Interviewer: The surface this nanobody covers is a stretch of beta sheet, with the neighbouring helices and loops, on the ribonuclease P protein component from Peptostreptococcaceae.

The target sequence is: MDFEMLKKDKEFKYLYSRGKSFANKKLVMYYTYTKSDVPKIGISVSKKVGKAITRNYLRRIIKENLRNRQDLKKNINMIIIVRVGADDLDYRSMGKSLSHLFNKCKLTVNNKGDE

The starting nanobody is: QVQLQESGGGLVQPGGSLRLSCAASGFTQTILYSSWVRQAPGKGLEVVSDIRPDGRVIYYADSVRGRFTISRDNAKNTLYLQMNSLKPEDTAVYYCAKNVLPSGGYVDWYRGPGTQVTVSS

Folding the sequences together gives this model.
């Protein structure tokens, strides 16, 4: 799906302070509903997760997973935080971890196919 | 300087209880959430539980759900982990961690030296 990256410090601070949060074993998500139809996405990978190559890989596979799905609500902004101990994720397992977050938080659209 | 100090670990029989504490000081950054993280012998780090500064719990690992309770005391700047119905598989070093926002939306992570919990007959 199409999305923009979060860029401004105040946008991050707003999500961290005012957003809803949810986590699983590998990821923490902060999110809020917006009036926009273009999602803004932030990705945070702590230096303690691994080397720069590993951190850049993890950012890339999160972006690729999000671009390769069409079932997310468009009226959301989110930040995805990769936890310590999550450096073993690959494209497929990242997709499963993201889907778990989105399903638990009801961020997917049209579960019935009619709407 | 940032300091995190865990305490309350020890040797306990299966089925027993322990309460871990973590005293925090010296943080100038905004704390996004606090965590208990453990490392069993020969294993990687496992997140046990997370809590927001306002007291909302974000996460419990499936292996501890219903047995462990994370809590905090704002007045004492102290994080707690109440561990009930302890099992041998809970044997680990338990670390208190703080996830902070230094700037630019990038989350940083600090942990203490840890406290040993051993569950054995």
């Amino acid at each position: 799906m199409d999305f923009e990256m979060l860029k401004k410090d105040k946008e991050f601070k707003y999500l961290y302070s005012r957003g809803k949060s949810f986590a699983n074993k590998k990821l923490v998500m902060y999110y809020t509903y917006t009036k926009s139809d273009v999602p803004k996405i932030g990705i945070s990978v702590s230096k303690k997760v691994g080397k720069a190559i590993t951190r850049n890989y993890l950012r890339r596979i999160i972006k690729e997973n999000l671009r390769n799905r069409q079932d997310l609500k468009k009226n959301i902004n989110m930040i995805i935080i990769v936890r310590v101990g999550a450096d073993d994720l690959d494209y497929r397992s990242m997709g499963k971890s993201l889907s778990h977050l989105f399903n638990k938080c009801k961020l997917t659209v049209n579960n019935k196919g009619d709407e | 300087q940032v300091q995190l100090q865990e305490s309350g670990g020890g040797l306990v029989q299966p089925g027993g209880s322990l309460r871990l504490s973590c005293a925090a000081s010296g943080f100038t950054q905004t704390i996004l959430y606090s965590s208990w993280v453990r490392q069993a012998p020969g294993k990687g780090l496992e997140v046990v539980s997370d809590i927001r500064p306002d007291g909302r719990v974000i996460y419990y690992a499936d292996s501890v759900r219903g047995r462990f309770t994370i809590s905090r005391d704002n007045a004492k700047n102290t994080l707690y982990l109440q561990m009930n119905s302890l099992k041998p598989e809970d044997t680990a070093v338990y670390y208190c961690a703080k996830n902070v926002l230094p700037s630019g939306g990038y989350v940083d992570w600090y942990r203490g030296p840890g406290t040993q919990v051993t569950v054995s007959s």

How are its variants judged?

Designer: Every structure and outcome here is computed rather than measured. Each round compares a variant with the parent sequence, the best so far, and only an improvement is carried forward. Substitutions are always in the binder, and numbering runs sequentially along each chain, without an antibody scheme.

Interviewer: Suppose p.Ser103Pro is introduced into CDR3. What happens to binding?

Designer: Probably little change at all. Neither serine nor proline makes lasting contact with the target, which may explain the indifference.

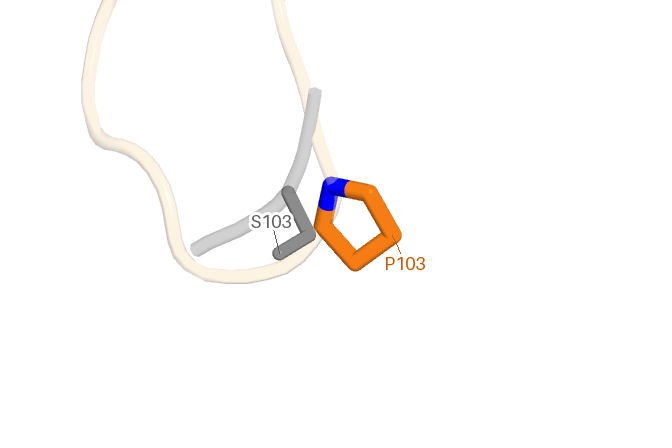
The p.Ser103Pro site, with the old side chain gray and the new one orange; target residues, blue in close-ups, are too distant to appear here. In every panel, a dashed line is a polar contact in that particular model; some don't hold up in repeat predictions, and the text doesn't count them.

Interviewer: Is p.Tyr106Gly + p.Trp109Glu, also in CDR3, likely to harm binding?

Designer: No, it is predicted to be neutral. Tyr106 gives up hydrogen bonds to the target's Val45 backbone and Arg59. Glu109 still rests against target Lys48, but lacks tryptophan's backbone bond there and its contact with target Val84. The contacts don't explain why these losses cost so little.

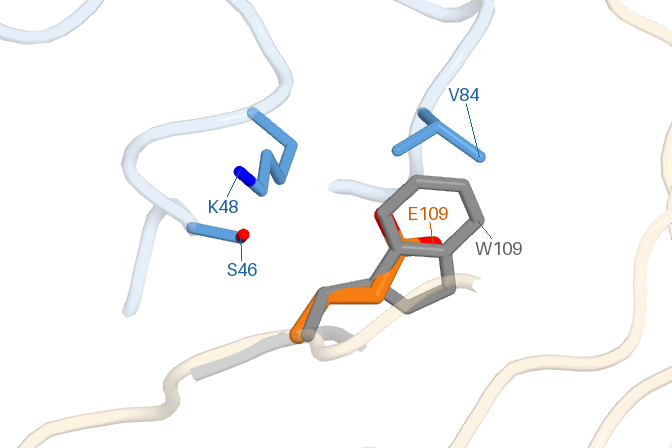
The p.Trp109Glu site with target Ser46, Lys48 and Val84.

Interviewer: Does binding get worse or better with p.Leu101Tyr + p.Gly104Asp in the same loop?

Designer: Better, the prediction says, and this becomes the parent sequence. Leu101 touches only target Tyr16, whereas tyrosine also lies along Asp9, Phe12 and Lys13 of that helix and hydrogen-bonds to Asp9. Position 104 loses its backbone bond to target Asp9. The tyrosine's wider reach is a plausible cause, but the substitutions aren't separated.

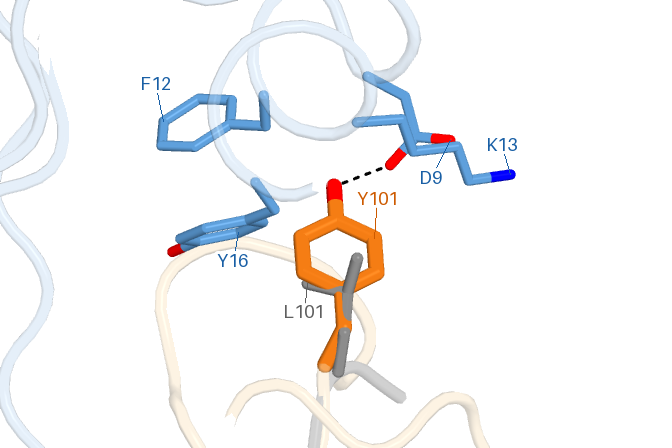
The p.Leu101Tyr site with target Asp9, Phe12, Lys13 and Tyr16.

Interviewer: Is p.Tyr59Thr, in CDR2, expected to increase affinity?

Designer: No change is expected. Tyrosine spans target Ala23, Asn24 and Lys25, while threonine reaches only Ala23, suggesting that the ring's extra contacts add little.

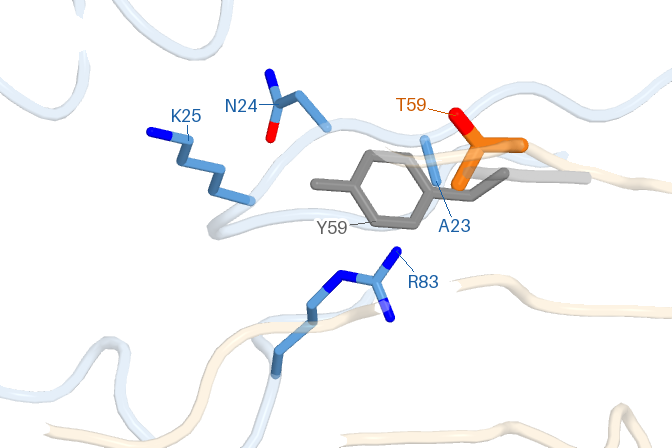
The p.Tyr59Thr site with target Ala23, Asn24 and Lys25.

Interviewer: Suppose p.Leu32Phe + p.Arg52Leu goes into CDR1 and CDR2. What happens?

Designer: Predicted binding weakens sharply. Arg52 hydrogen-bonds to the target's Ser21 and the backbone of its Tyr16 and Gly19. Leucine's side chain cannot, and keeps only a contact with target Tyr30. Phe32 retains its predecessor's contacts and adds target Ile81, so I suspect the missing arginine, though it isn't isolated.

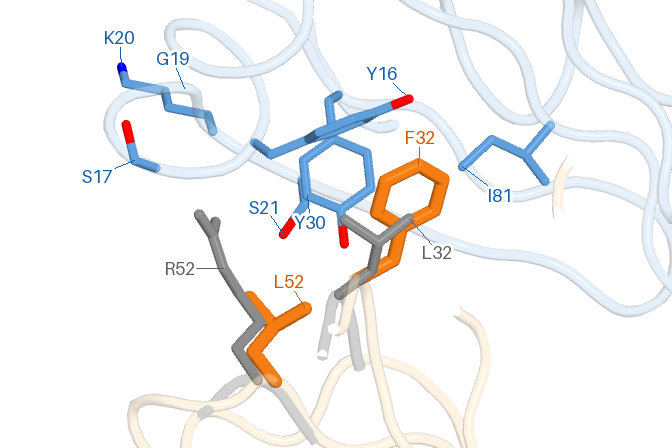
The p.Leu32Phe + p.Arg52Leu sites with target Tyr16, Gly19, Ser21, Tyr30 and Ile81.

Interviewer: Is p.Val107Ser, in CDR3, likely to be harmful?

Designer: No, the prediction is neutral. Valine leans on target Ile81 and bonds through its backbone to target Ser44 and Ser46. Serine has just a hydrogen bond to that Ser44, so a hydrophobic side chain seems optional here.

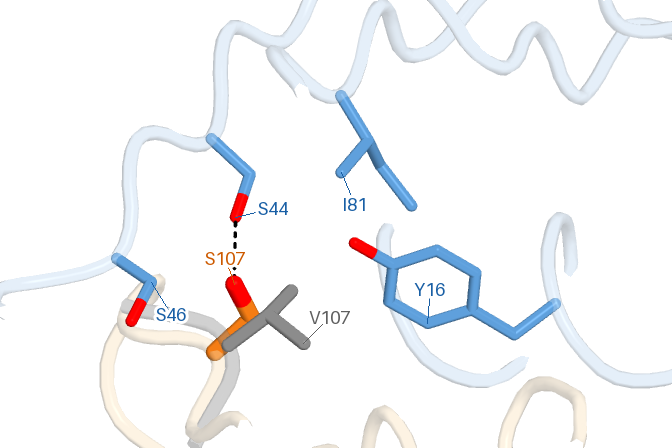
The p.Val107Ser site with target Ser44, Ser46 and Ile81.

Interviewer: Is binding worse or better with p.Asp50Glu in CDR2?

Designer: Worse, as modelled. Both acids form a salt bridge with target Arg83, but binder Ile58 loses touch with target Phe22. Perhaps accommodating the longer side chain nudges CDR2 out of place.

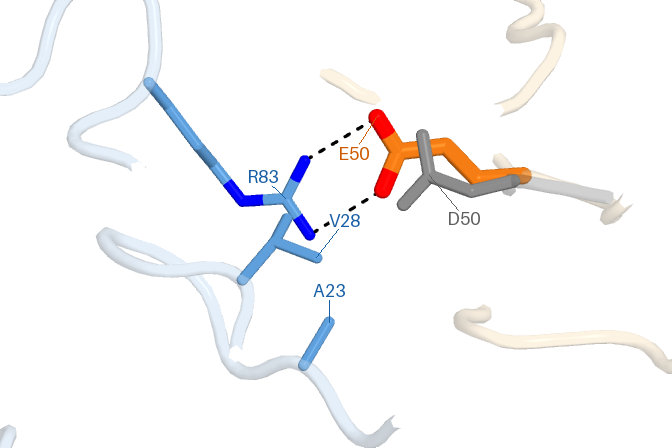
The p.Asp50Glu site with target Ala23, Val28 and Arg83.

Interviewer: Is p.Tyr59Met expected to raise affinity?

Designer: Yes, an increase is expected, and Met59 joins the parent sequence. It keeps target Ala23 and Asn24 and lets go of Lys25, while binder Tyr101 loses some helix packing. Flexible methionine may fit this turn better than tyrosine or short threonine, but the contacts alone don't explain the gain.

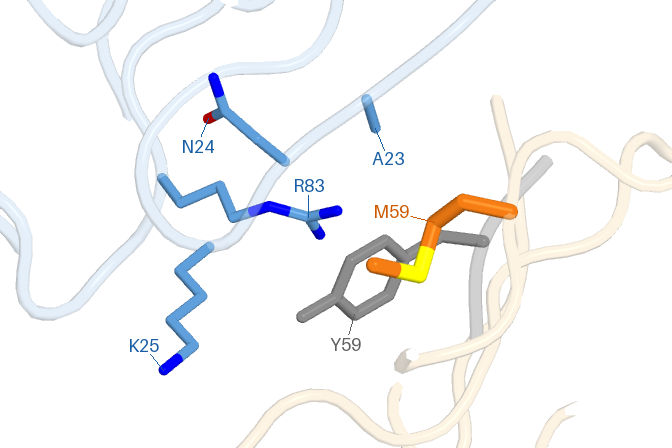
The p.Tyr59Met site with target Ala23, Asn24 and Lys25.

Interviewer: Suppose CDR1 takes p.Tyr33Leu. What happens to binding?

Designer: It is predicted to weaken greatly. Leucine still meets target Val28, as tyrosine does, but binder Arg52 loses its bond to target Tyr16 and its packing against target Ser21 and Tyr30. The ring may help hold that arginine in position.

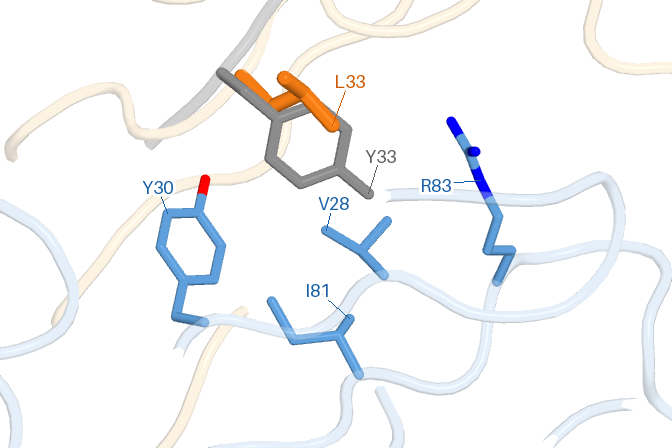
The p.Tyr33Leu site with target Val28, Tyr30 and Ile81.

Interviewer: Is p.Ile58Tyr + p.Gly105Glu, in CDR2 and CDR3, likely to hurt?

Designer: Yes, severe harm is predicted. In the parent sequence, Ile58 lies across the target strand from Ser21 to Ala23, and Gly105 grazes target Ser44 and Arg59. Either larger residue might crowd its site, but the variant cannot be placed reliably, so its contacts are unknown.

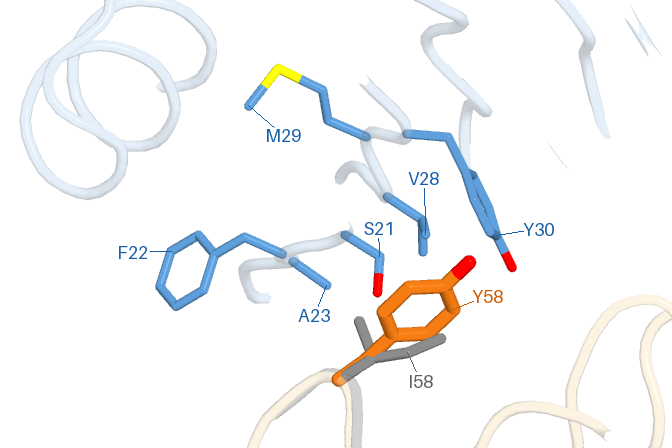
The p.Ile58Tyr site, overlaid on the parent sequence's pose, with target Ser21, Phe22 and Ala23.

Interviewer: Can you tell me whether binding gets worse or better with p.Tyr106Gly + p.Asp108Glu in CDR3?

Designer: Better, by the prediction, and both enter the parent sequence. Tyr106's contacts with target Lys47 and Arg55 disappear, as does Asp108's salt bridge to that lysine. The new residues merely brush target Ser44 and Ser46. Meanwhile, binder Tyr33 gains target Tyr30, and binder Tyr101 settles back against target Asp9 and Phe12. The interface may seat better overall, though neither substitution can take sole credit.

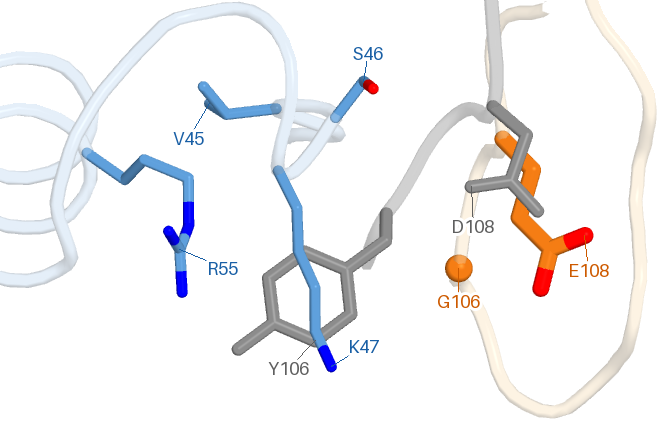
The p.Tyr106Gly + p.Asp108Glu sites with target Ser46, Lys47 and Arg55.

Interviewer: Is p.Asp50Leu + p.Trp109Ser expected to increase affinity?

Designer: No, a large decrease is expected. Leucine cannot replace Asp50's salt bridge to target Arg83, and serine lacks the ring that covers target Lys48 and Val84. No dependable binding arrangement emerges. Since an earlier pair tolerates losing Trp109, I suspect position 50, without proof.

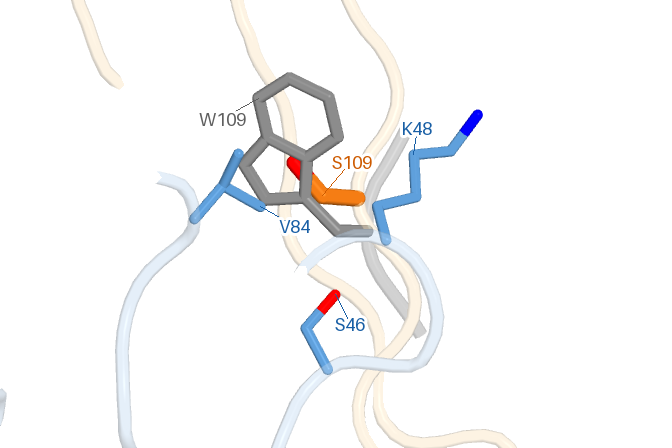
The p.Trp109Ser site with target Ser46, Lys48 and Val84.

Interviewer: Suppose the binder carries p.Arg52Leu + p.Gly105Pro. What then?

Designer: Binding is expected to be much weaker. Leucine cannot supply Arg52's hydrogen bonds, and proline would constrain the backbone where Gly105 bonds to target Ser44. Either could matter, and the modelled complex is too uncertain to show new contacts.

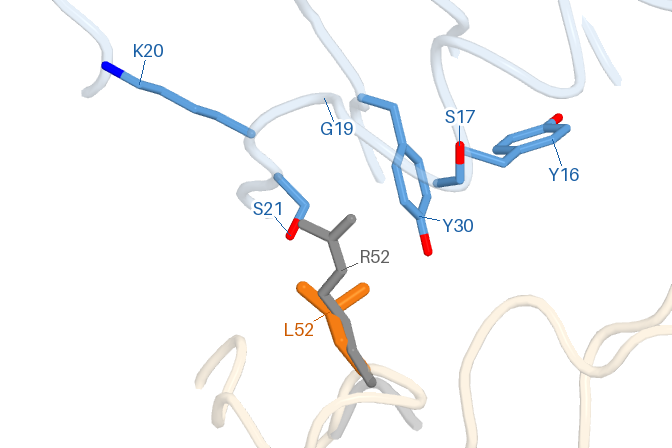
The p.Arg52Leu site, overlaid on the parent sequence's pose, with target Tyr16, Gly19 and Ser21.

Interviewer: Is p.Leu32Asp + p.Met59Trp likely to be harmful?

Designer: Yes, harm is predicted. Asp32 keeps leucine's contacts with target Tyr16 and Tyr30, but puts a charge against an aromatic residue. Trp59 adds target Lys25, while binder Ile58 loses target Ala23. Either the charge or the bulk could be responsible.

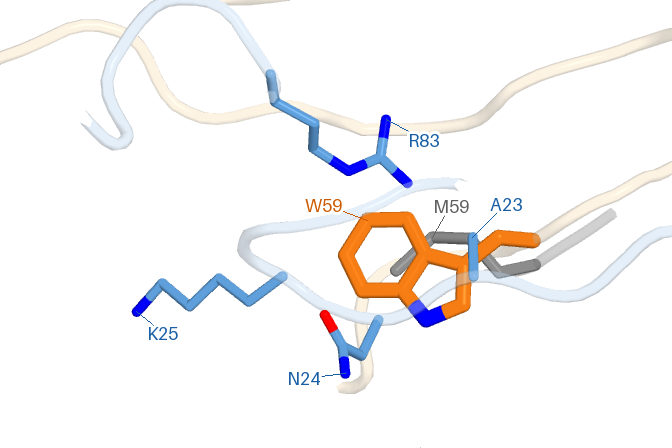
The p.Met59Trp site with target Ala23, Asn24 and Lys25.

Interviewer: Does binding get worse or better with p.Tyr33Val?

Designer: Far worse, as computed. Tyrosine sits against target Val28 and Tyr30, while valine scarcely reaches the latter. Binder Arg52 also loses its bond to target Ser21 and contact with target Tyr30, again suggesting that the ring supports it.

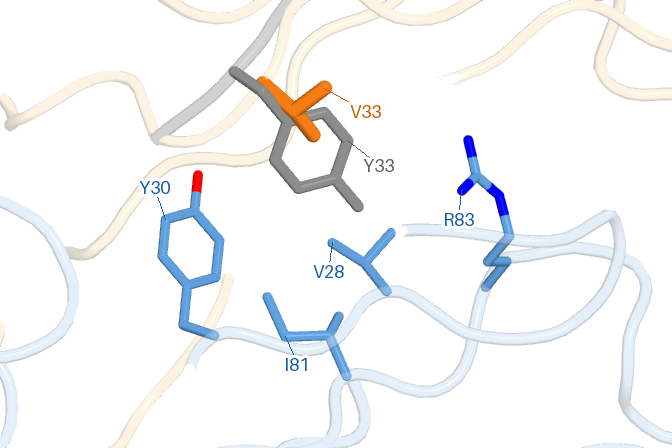
The p.Tyr33Val site with target Val28, Tyr30 and Ile81.

Interviewer: Is p.Leu32Pro + p.Tyr101Pro expected to increase affinity?

Designer: No, a steep drop is expected. Pro32 preserves leucine's contacts, but Pro101 keeps only Tyr16 on the target helix, giving up Asp9, Phe12 and Lys13. That loss is a plausible cause, although either proline could also distort its loop.

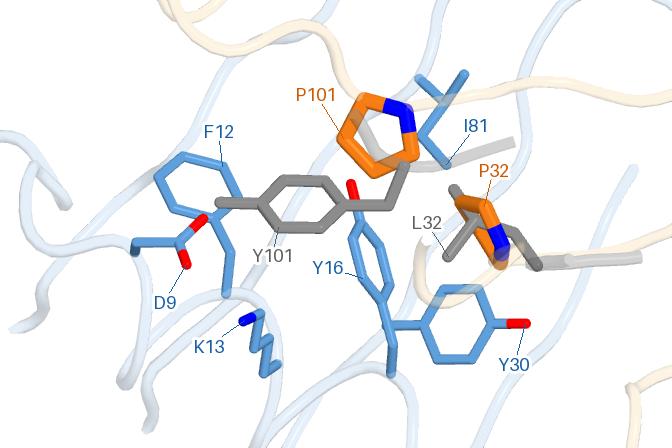
The p.Leu32Pro + p.Tyr101Pro sites with target Asp9, Phe12, Lys13, Tyr16 and Tyr30.

Interviewer: Which variant ranks highest overall?

Designer: The one carrying p.Tyr59Met + p.Leu101Tyr + p.Gly104Asp + p.Tyr106Gly + p.Asp108Glu. It is predicted to bind far better than the start, with a confidently modelled interface.

Its sequence is: QVQLQESGGGLVQPGGSLRLSCAASGFTQTILYSSWVRQAPGKGLEVVSDIRPDGRVIMYADSVRGRFTISRDNAKNTLYLQMNSLKPEDTAVYYCAKNVYPSDGGVEWYRGPGTQVTVSS

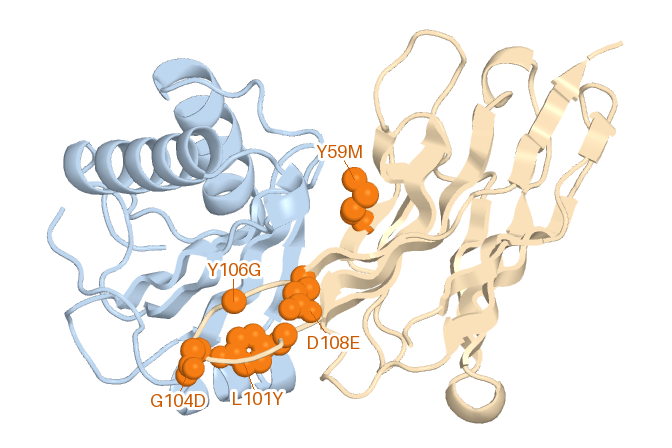
The final complex, with the target pale blue, the binder pale orange and side chains that differ from the start as orange spheres.

Interviewer: What does this target want from a binder?

Designer: The predictions favor a short acid at binder position 50 for target Arg83, an arginine at 52 bonding to target Tyr16, Gly19 and Ser21, and a tyrosine at 33 over target Val28 and Tyr30. They also favor tyrosine at 101 along the target helix, with isoleucine at 58 and methionine at 59 around target Ala23. The evidence for 33, 50 and 59 comes from single substitutions, while the rest relies on pairs.

Binder positions 103 and 106 to 109 look more forgiving, and extra contacts there need not mean better predicted binding. The predictions argue against smaller aliphatic residues at 33 and a longer acid at 50. Less certainly, they disfavor leucine at 50 or 52, charge at 32, extra bulk at 58 or 59, proline at 32 or 101, and replacing the binder's Gly105.